# Mutating a minibinder against a bacterial peptidase M15C domain-containing protein

Target sequence: MNALLPAFRLALVLALEQANRETVGKFTNFYAWVIFETYRSQTRQDYLYAQGRTRPGSIVTHTKHSRHTERDAADIVWLDRKGRFHWDGPLVLWQILGHAARTYGLEWGGDWSSFVDLPHIQAKAREVP

Starting binder, 81 residues: MKKKDMTPEEKEFLKKLEKFFGEMIEAKDIETLEKIAKEYVKLFANHVEKDEEESENFLEAFLNISQVALLKLKRLEEAKK

Modelled complex:
Amino acid sequence: MNALLPAFRLALVLALEQANRETVGKFTNFYAWVIFETYRSQTRQDYLYAQGRTRPGSIVTHTKHSRHTERDAADIVWLDRKGRFHWDGPLVLWQILGHAARTYGLEWGGDWSSFVDLPHIQAKAREVP
Amino acid sequence: MKKKDMTPEEKEFLKKLEKFFGEMIEAKDIETLEKIAKEYVKLFANHVEKDEEESENFLEAFLNISQVALLKLKRLEEAKK
């Protein structure tokens, strides 16, 4: 078990608890923030990287070395009241997720100046002691 | 990853998860919620022994199931006053 590094997992769980607490009741169709993807094997990452390059399809990743393979990244999406996964919604909804991520020292893909990725949360770069 | 970028196998699994979540959200008592959670645990146990990557995908789904169940339990308790 355990696809995520322990320190990152703790921060993520706390951020999701805050995001859920602060979002619930504010949007008619919103039920909960949920983890959609955490760990991705290097084999899976290589397969996705090949798409739109050596395999047919559109490009879905720009790197061979995803933070998801390092177990310190997760994609968070929201669940509606019928149990369906959603990647859409107004920016003010996603900003609640982003605020929670920043509160626990995590990096939110919605804050990026290029290639904004609202579902993406990752640990900040490690500093060598 | 968006829904349109999924393989047919991944889309079929997503449908099963959405069904479980929908039933959990609609549950009106703890007994029903427990029954739904037990069905998911059976599905999870059947997949854990297949291969490592498939087991990790089901583990991620299990974390979501647990999180949604805890939220539903809290809301059911608040409804009891």
């Amino acid at each position: 078990m355990n696809a995520l590094l322990p320190a990152f997992r703790l921060a993520l769980v706390l951020a999701l608890e805050q995001a859920n607490r602060e979002t619930v009741g504010k949007f008619t169709n919103f039920y909960a923030w949920v983890i959609f993807e955490t760990y991705r094997s290097q084999t899976r990452q290589d397969y996705l990287y090949a798409q739109g390059r050596t395999r047919p399809g559109s490009i879905v990743t720009h790197t061979k070395h995803s933070r998801h393979t390092e177990r310190d990244a997760a994609d968070i999406v929201w669940l509606d009241r019928k149990g369906r996964f959603h990647w859409d919604g107004p920016l003010v909804l996603w900003q609640i997720l982003g605020h929670a991520a920043r509160t626990y020292g995590l990096e939110w893909g919605g804050d990026w100046s290029s290639f904004v990725d609202l579902p993406h949360i990752q640990a900040k770069a490690r500093e060598v002691p | 990853m968006k829904k349109k970028d999924m393989t047919p196998e991944e889309k079929e699994f997503l449908k099963k998860l959405e069904k479980f979540f929908g039933e959990m959200i609609e549950a009106k008592d703890i007994e029903t919620l427990e029954k739904i959670a037990k069905e998911y645990v059976k599905l999870f146990a059947n997949h854990v022994e297949k291969d490592e990557e498939e087991s990790e995908n089901f583990l991620e789904a299990f974390l979501n199931i647990s999180q949604v169940a805890l939220l539903k339990l809290k809301r059911l308790e608040e409804a009891k006053k």

The binder's first and third helices lie against target strands bearing Y31, W33 to F36, L79 and F85, while its N-terminal loop reaches target W87. All structures and binding changes here come from computation, and none has been checked by experiment.

Mutations are always in the binder, and target residues are identified as such. The starting binder serves as the current lead until a candidate beats it.

## E60->I

E60, on helix 3, rests against target T38. The predicted effect on binding is neutral. Isoleucine touches target E37 and T38, suggesting that the glutamate's charge is dispensable. The mutation is not kept.

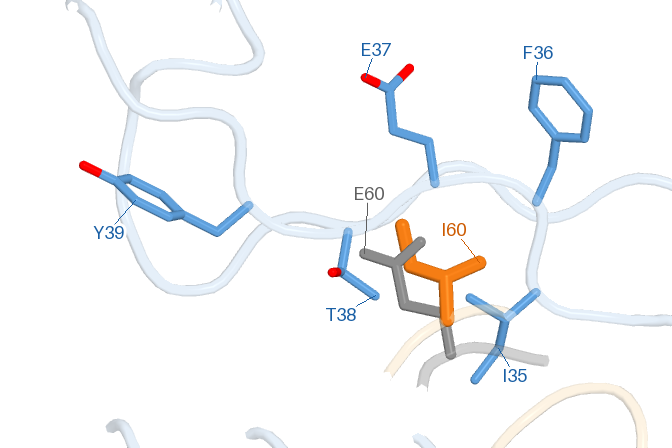
E60->I near target I35, E37 and T38, with the old side chain gray, the new one orange and the target blue. In every panel, a dashed line is a polar contact in that particular model; only those that persist from model to model count as bonds in the text.

## L14->K

L14, on helix 1, packs against target F85. The binder bearing lysine is predicted to outperform the current lead and replaces it. In a shifted pose, K14 still touches F85, leans on target F36 and hydrogen-bonds to its backbone. Lysine probably suits this spot because its greasy stem can cover aromatic rings while its amine finds a polar partner.

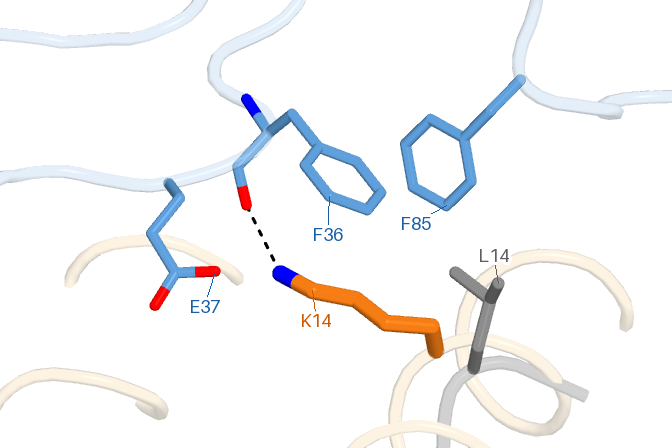
L14->K beside target F36, E37 and F85.

## F20->A

F20, also on helix 1, has no lasting contact with the target. Carrying alanine, the binder is expected to bind better and becomes the current lead. A20 makes no contact either, although binder L71 now reaches target N20. Any benefit is presumably indirect, perhaps through how the helices settle together.

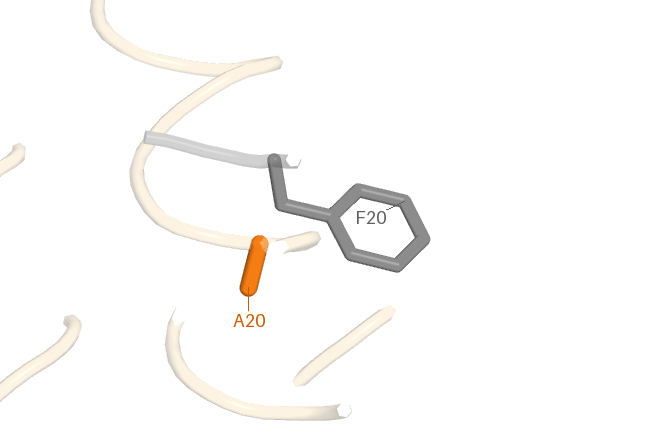
F20->A, with no target residue near enough to draw.

## K4->N

K4 sits in the N-terminal loop without a steady target partner. Predicted binding moves downward, and the mutation is dropped. Asparagine finds no partner either and the pose shifts, but the contacts do not explain the loss.

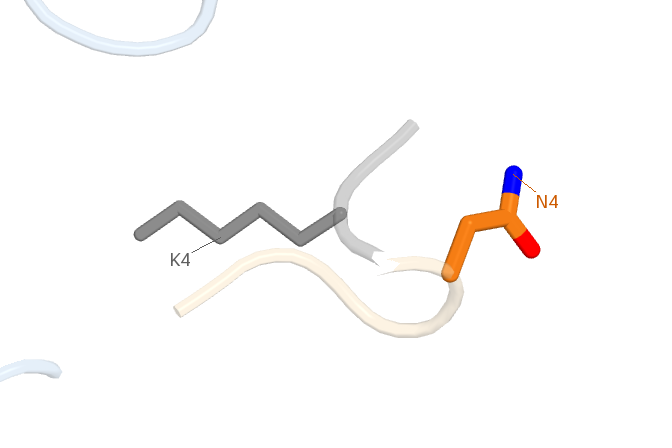
K4->N, with the old binder overlaid on the new pose and no target residue nearby.

## E18->Y

E18, on helix 1, lies against target R84 and F85 and hydrogen-bonds to the F85 backbone. In the model, this candidate badly underperforms the current lead and is discarded. No reliable pose emerges, so tyrosine's contacts are unknown. A bulky ring probably cannot stand in for a carboxylate at this strand edge.

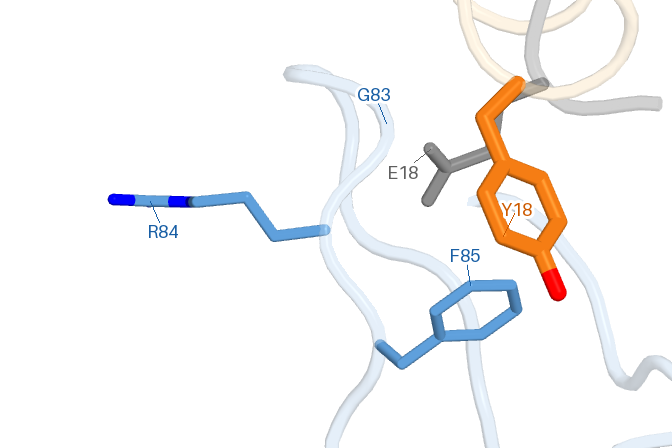
E18->Y beside target G83, R84 and F85.

## M6->I/K14->F/L59->Y

Loop residue M6 touches target F36, K14 engages F36 and target F85, and L59 on helix 3 meets target R9. With these mutations, the binder is predicted to bind worse, so they are set aside.

The pose moves: I6 only grazes target R44, and Y59 meets target M1. F14 keeps both aromatic neighbors but cannot form the backbone hydrogen bond. That loss may matter, though the mutations' effects cannot be separated.

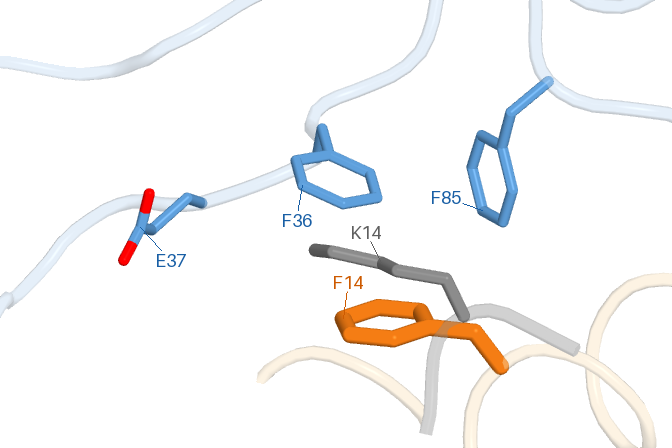
K14->F beside target F36, E37 and F85.

## E53->A

E53, on helix 3, forms a salt bridge with target R44. The computed direction for binding is downward, leaving the current lead in place. Alanine loses touch with the target and the pose shifts, suggesting that the charge pair helps position this lead.

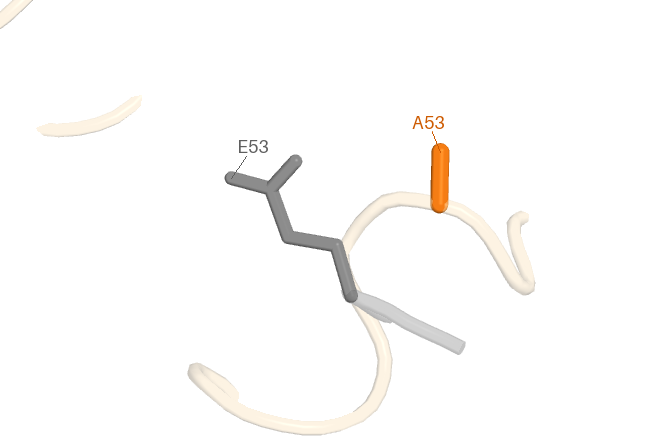
E53->A, with the old binder overlaid on the new pose and no target residue close enough to show.

## E9->P/K14->Q/E56->R

E9, on helix 1, has no stable target contact, while K14 holds target F36 and F85. E56, on helix 3, pairs with target R9 and touches target Y39. This candidate is predicted to fall far short of the current lead and is not retained.

In the altered pose, P9 contacts nothing on the target, Q14 keeps only F85 and R56 only Y39. The lost hydrogen bond, the reversed charge and a proline in a helix could each contribute.

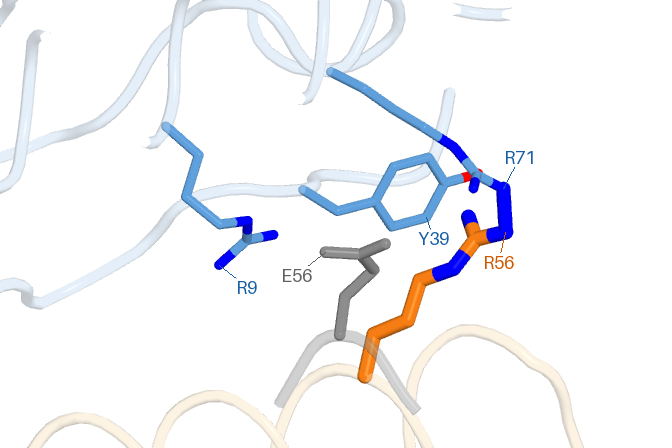
E56->R near target R9, Y39 and R71.

## M1->I/E60->M/L71->I

The binder's M1 has no steady contact at this stage. On helix 3, E60 lies against target I35, and L71 against target N20 and A32. Carrying all three mutations, the binder is expected to bind better and takes over as the current lead.

I1 settles on target W87, M60 stays on I35, and I71 adds target Y31 to its neighbors. Better nonpolar packing is a plausible cause, but no single mutation can be credited.

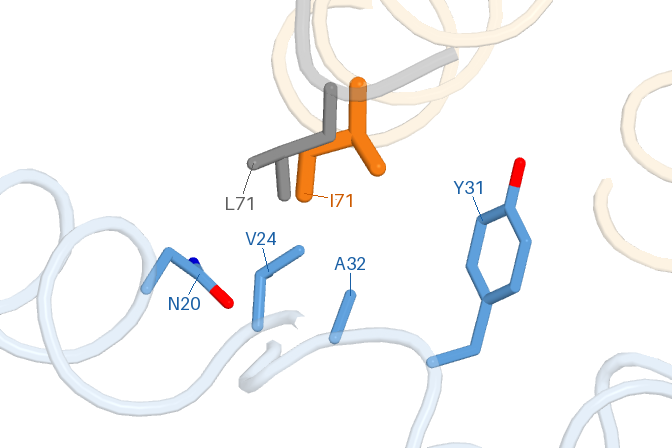
L71->I among target N20, V24, Y31 and A32.

## K3->E/L43->I/M60->I

Loop residue K3 rests on target W87, L43 on helix 2 makes no steady target contact, and M60 covers target I35. Predicted binding drops sharply, and the candidate is abandoned.

E3 still touches W87, I43 remains out of contact, and I60 spreads across target I35, E37 and T38. However, the pose shifts and binder K14 loses both target F36 and the salt bridge it has by now formed with E37. Added contacts at one position apparently need not offset losses at another.

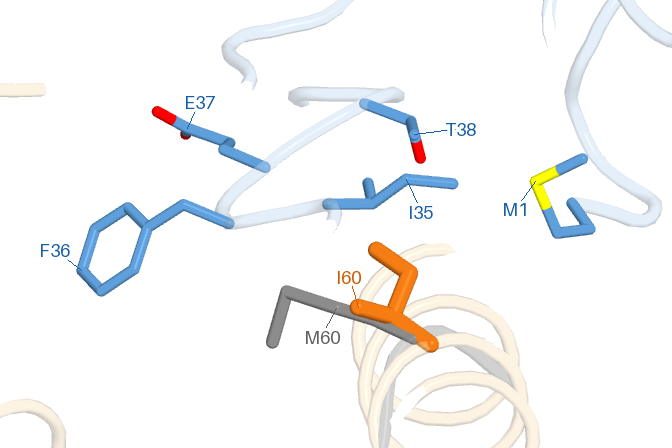
M60->I near target I35, E37 and T38, with the old binder overlaid on the new pose.

## K3->E

Here K3, which lies on target W87, changes alone. The binder bearing glutamate is modelled as far weaker than the current lead, which stays. E3 leaves W87, the pose moves, and binder K14 loses its bonds to target F36 and E37. Lysine's long, positive side chain probably suits the tryptophan ring better than an acid does. This mutation could by itself account for the previous result.

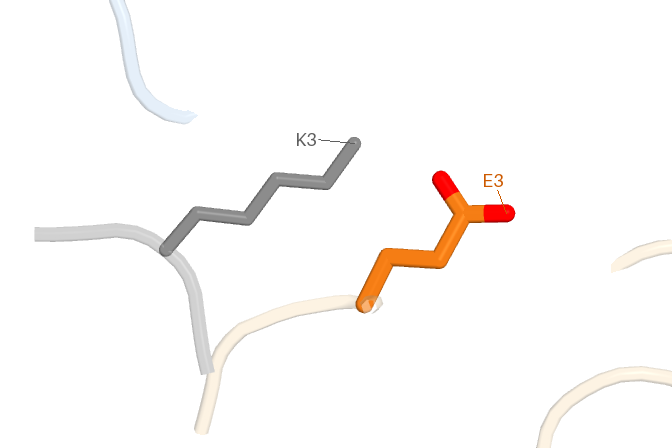
K3->E, with the old binder overlaid on the new pose and no target residue within drawing range.

## R75->E

R75, on helix 3, packs against target Y31, close to the like charge of target R81. With glutamate, the binder is predicted to bind much like the current lead, so nothing changes. E75 hydrogen-bonds to Y31 and removes the like-charge pairing, but in the shifted pose binder K14 loses its salt bridge to target E37. Gains and losses may cancel.

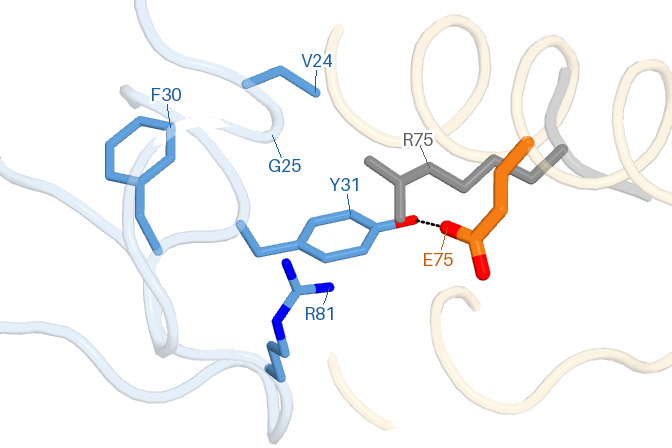
R75->E near target F30, Y31 and R81.

## I1->M/K3->E/Q67->I

I1 and K3 both lean on target W87. Q67, on helix 3, touches target L16 and hydrogen-bonds to the backbone of target W33. Computed binding goes down, and these mutations are left behind.

The pose changes, with the binder's M1 backbone bonding to target D75 and W87 and E3 just brushing W87. I67 keeps L16 but loses the hydrogen bond. The decline is milder than with K3->E alone, so the other mutations may partly compensate.

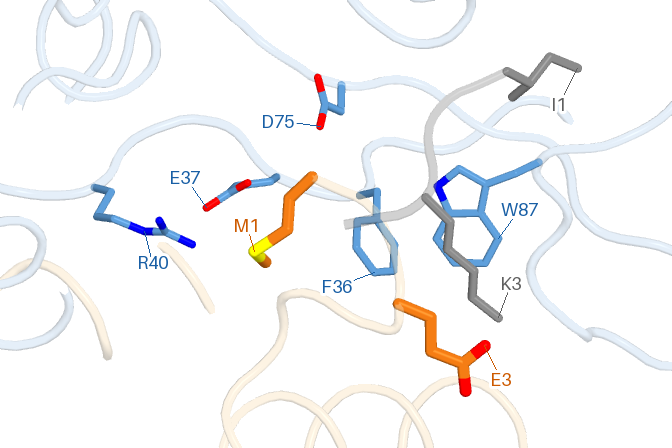
I1->M/K3->E near target R40, D75 and W87, with the old binder overlaid on the new pose.

## L17->F

L17, on helix 1, packs against target F85. This candidate is predicted to underperform the current lead by a wide margin and is rejected. F17 still meets F85, but the pose shifts and binder K14 is pulled from target F36 and E37. The larger ring probably crowds a space that fits leucine.

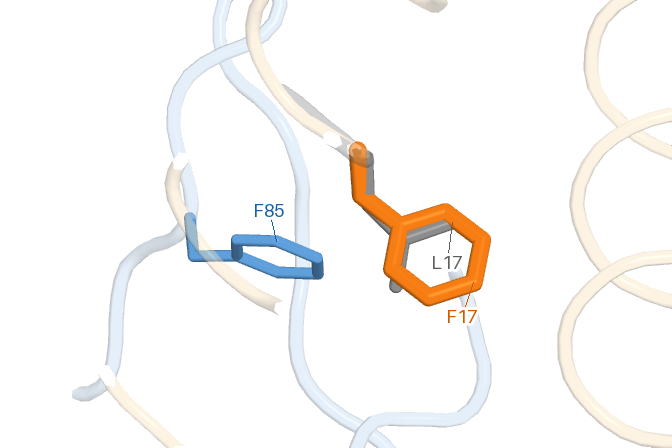
L17->F beside target F85, with the old binder overlaid on the new pose.

## K14->Q

K14 packs on target F36, hydrogen-bonds to its backbone and pairs with target E37. Carrying glutamine, the binder is expected to bind far worse, and the current lead stands. Q14 touches only target F85. Shorter and uncharged, it apparently cannot replace lysine, which may also help explain the result for E9->P/K14->Q/E56->R.

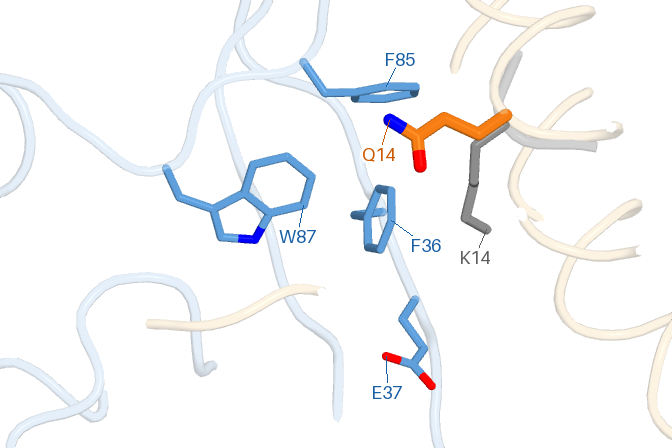
K14->Q among target F36, E37, F85 and W87.

## K3->E/K4->E/M60->I

K3 contacts target W87, K4 has no steady partner, and M60 sits on target I35. Predicted binding falls steeply, so the candidate is not adopted. Neither glutamate holds on to the target, while I60 touches target I35, E37 and T38. The pose shifts and binder K14 again loses target F36. Since K3->E alone causes a comparable predicted drop, little can be concluded about the other mutations.

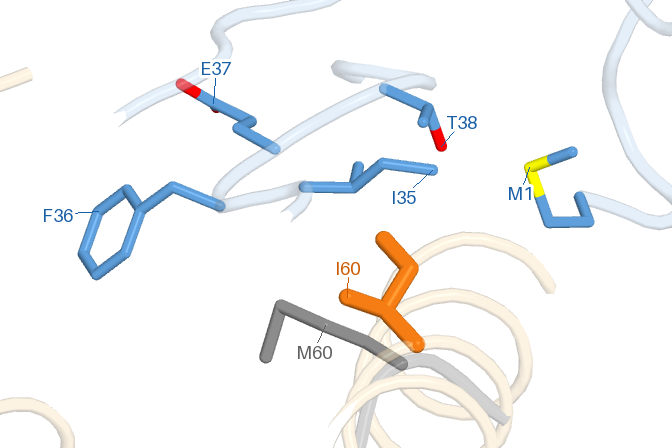
M60->I beside target I35, E37 and T38, with the old binder laid over the new pose.

## The final design

The best design carries M1->I/L14->K/F20->A/E60->M/L71->I. It is predicted to bind far better than the starting binder, with a confidently modelled interface.

Final sequence: IKKKDMTPEEKEFKKKLEKAFGEMIEAKDIETLEKIAKEYVKLFANHVEKDEEESENFLMAFLNISQVALIKLKRLEEAKK

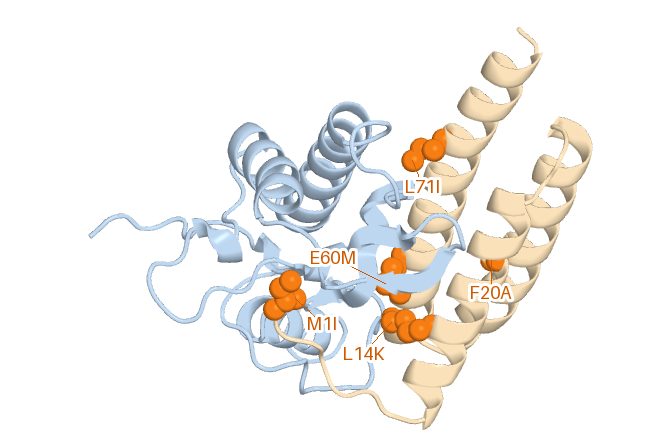
The final complex, with the target pale blue, the binder pale orange and the mutated side chains as orange spheres.

## What this target wants

On helix 1, the predictions favor lysine at 14 to reach target F36 and E37, leucine at 17 against target F85, and glutamate at 18 to bond with the F85 backbone. Alanine is preferred to phenylalanine at 20. Binder F21 and I25 supply further nonpolar packing, though neither was varied.

Along helix 3, the favored design lays M60, L63 and I71 against the target's nonpolar residues, while N64 and Q67 hydrogen-bond to the backbone of target I35 and W33. Acidic side chains at 53 and 56 appear useful near target arginines, although 56 was changed only in combination. Position 75 tolerates either charge.

In the N-terminal loop, the models favor lysine at 3, alongside I1 on target W87, and lysine over asparagine at 4. They argue against glutamate at 3, aromatic bulk at 17 or 18, and glutamine at 14. Mutations that dislodge binder K14 from target F36 repeatedly accompany large predicted losses.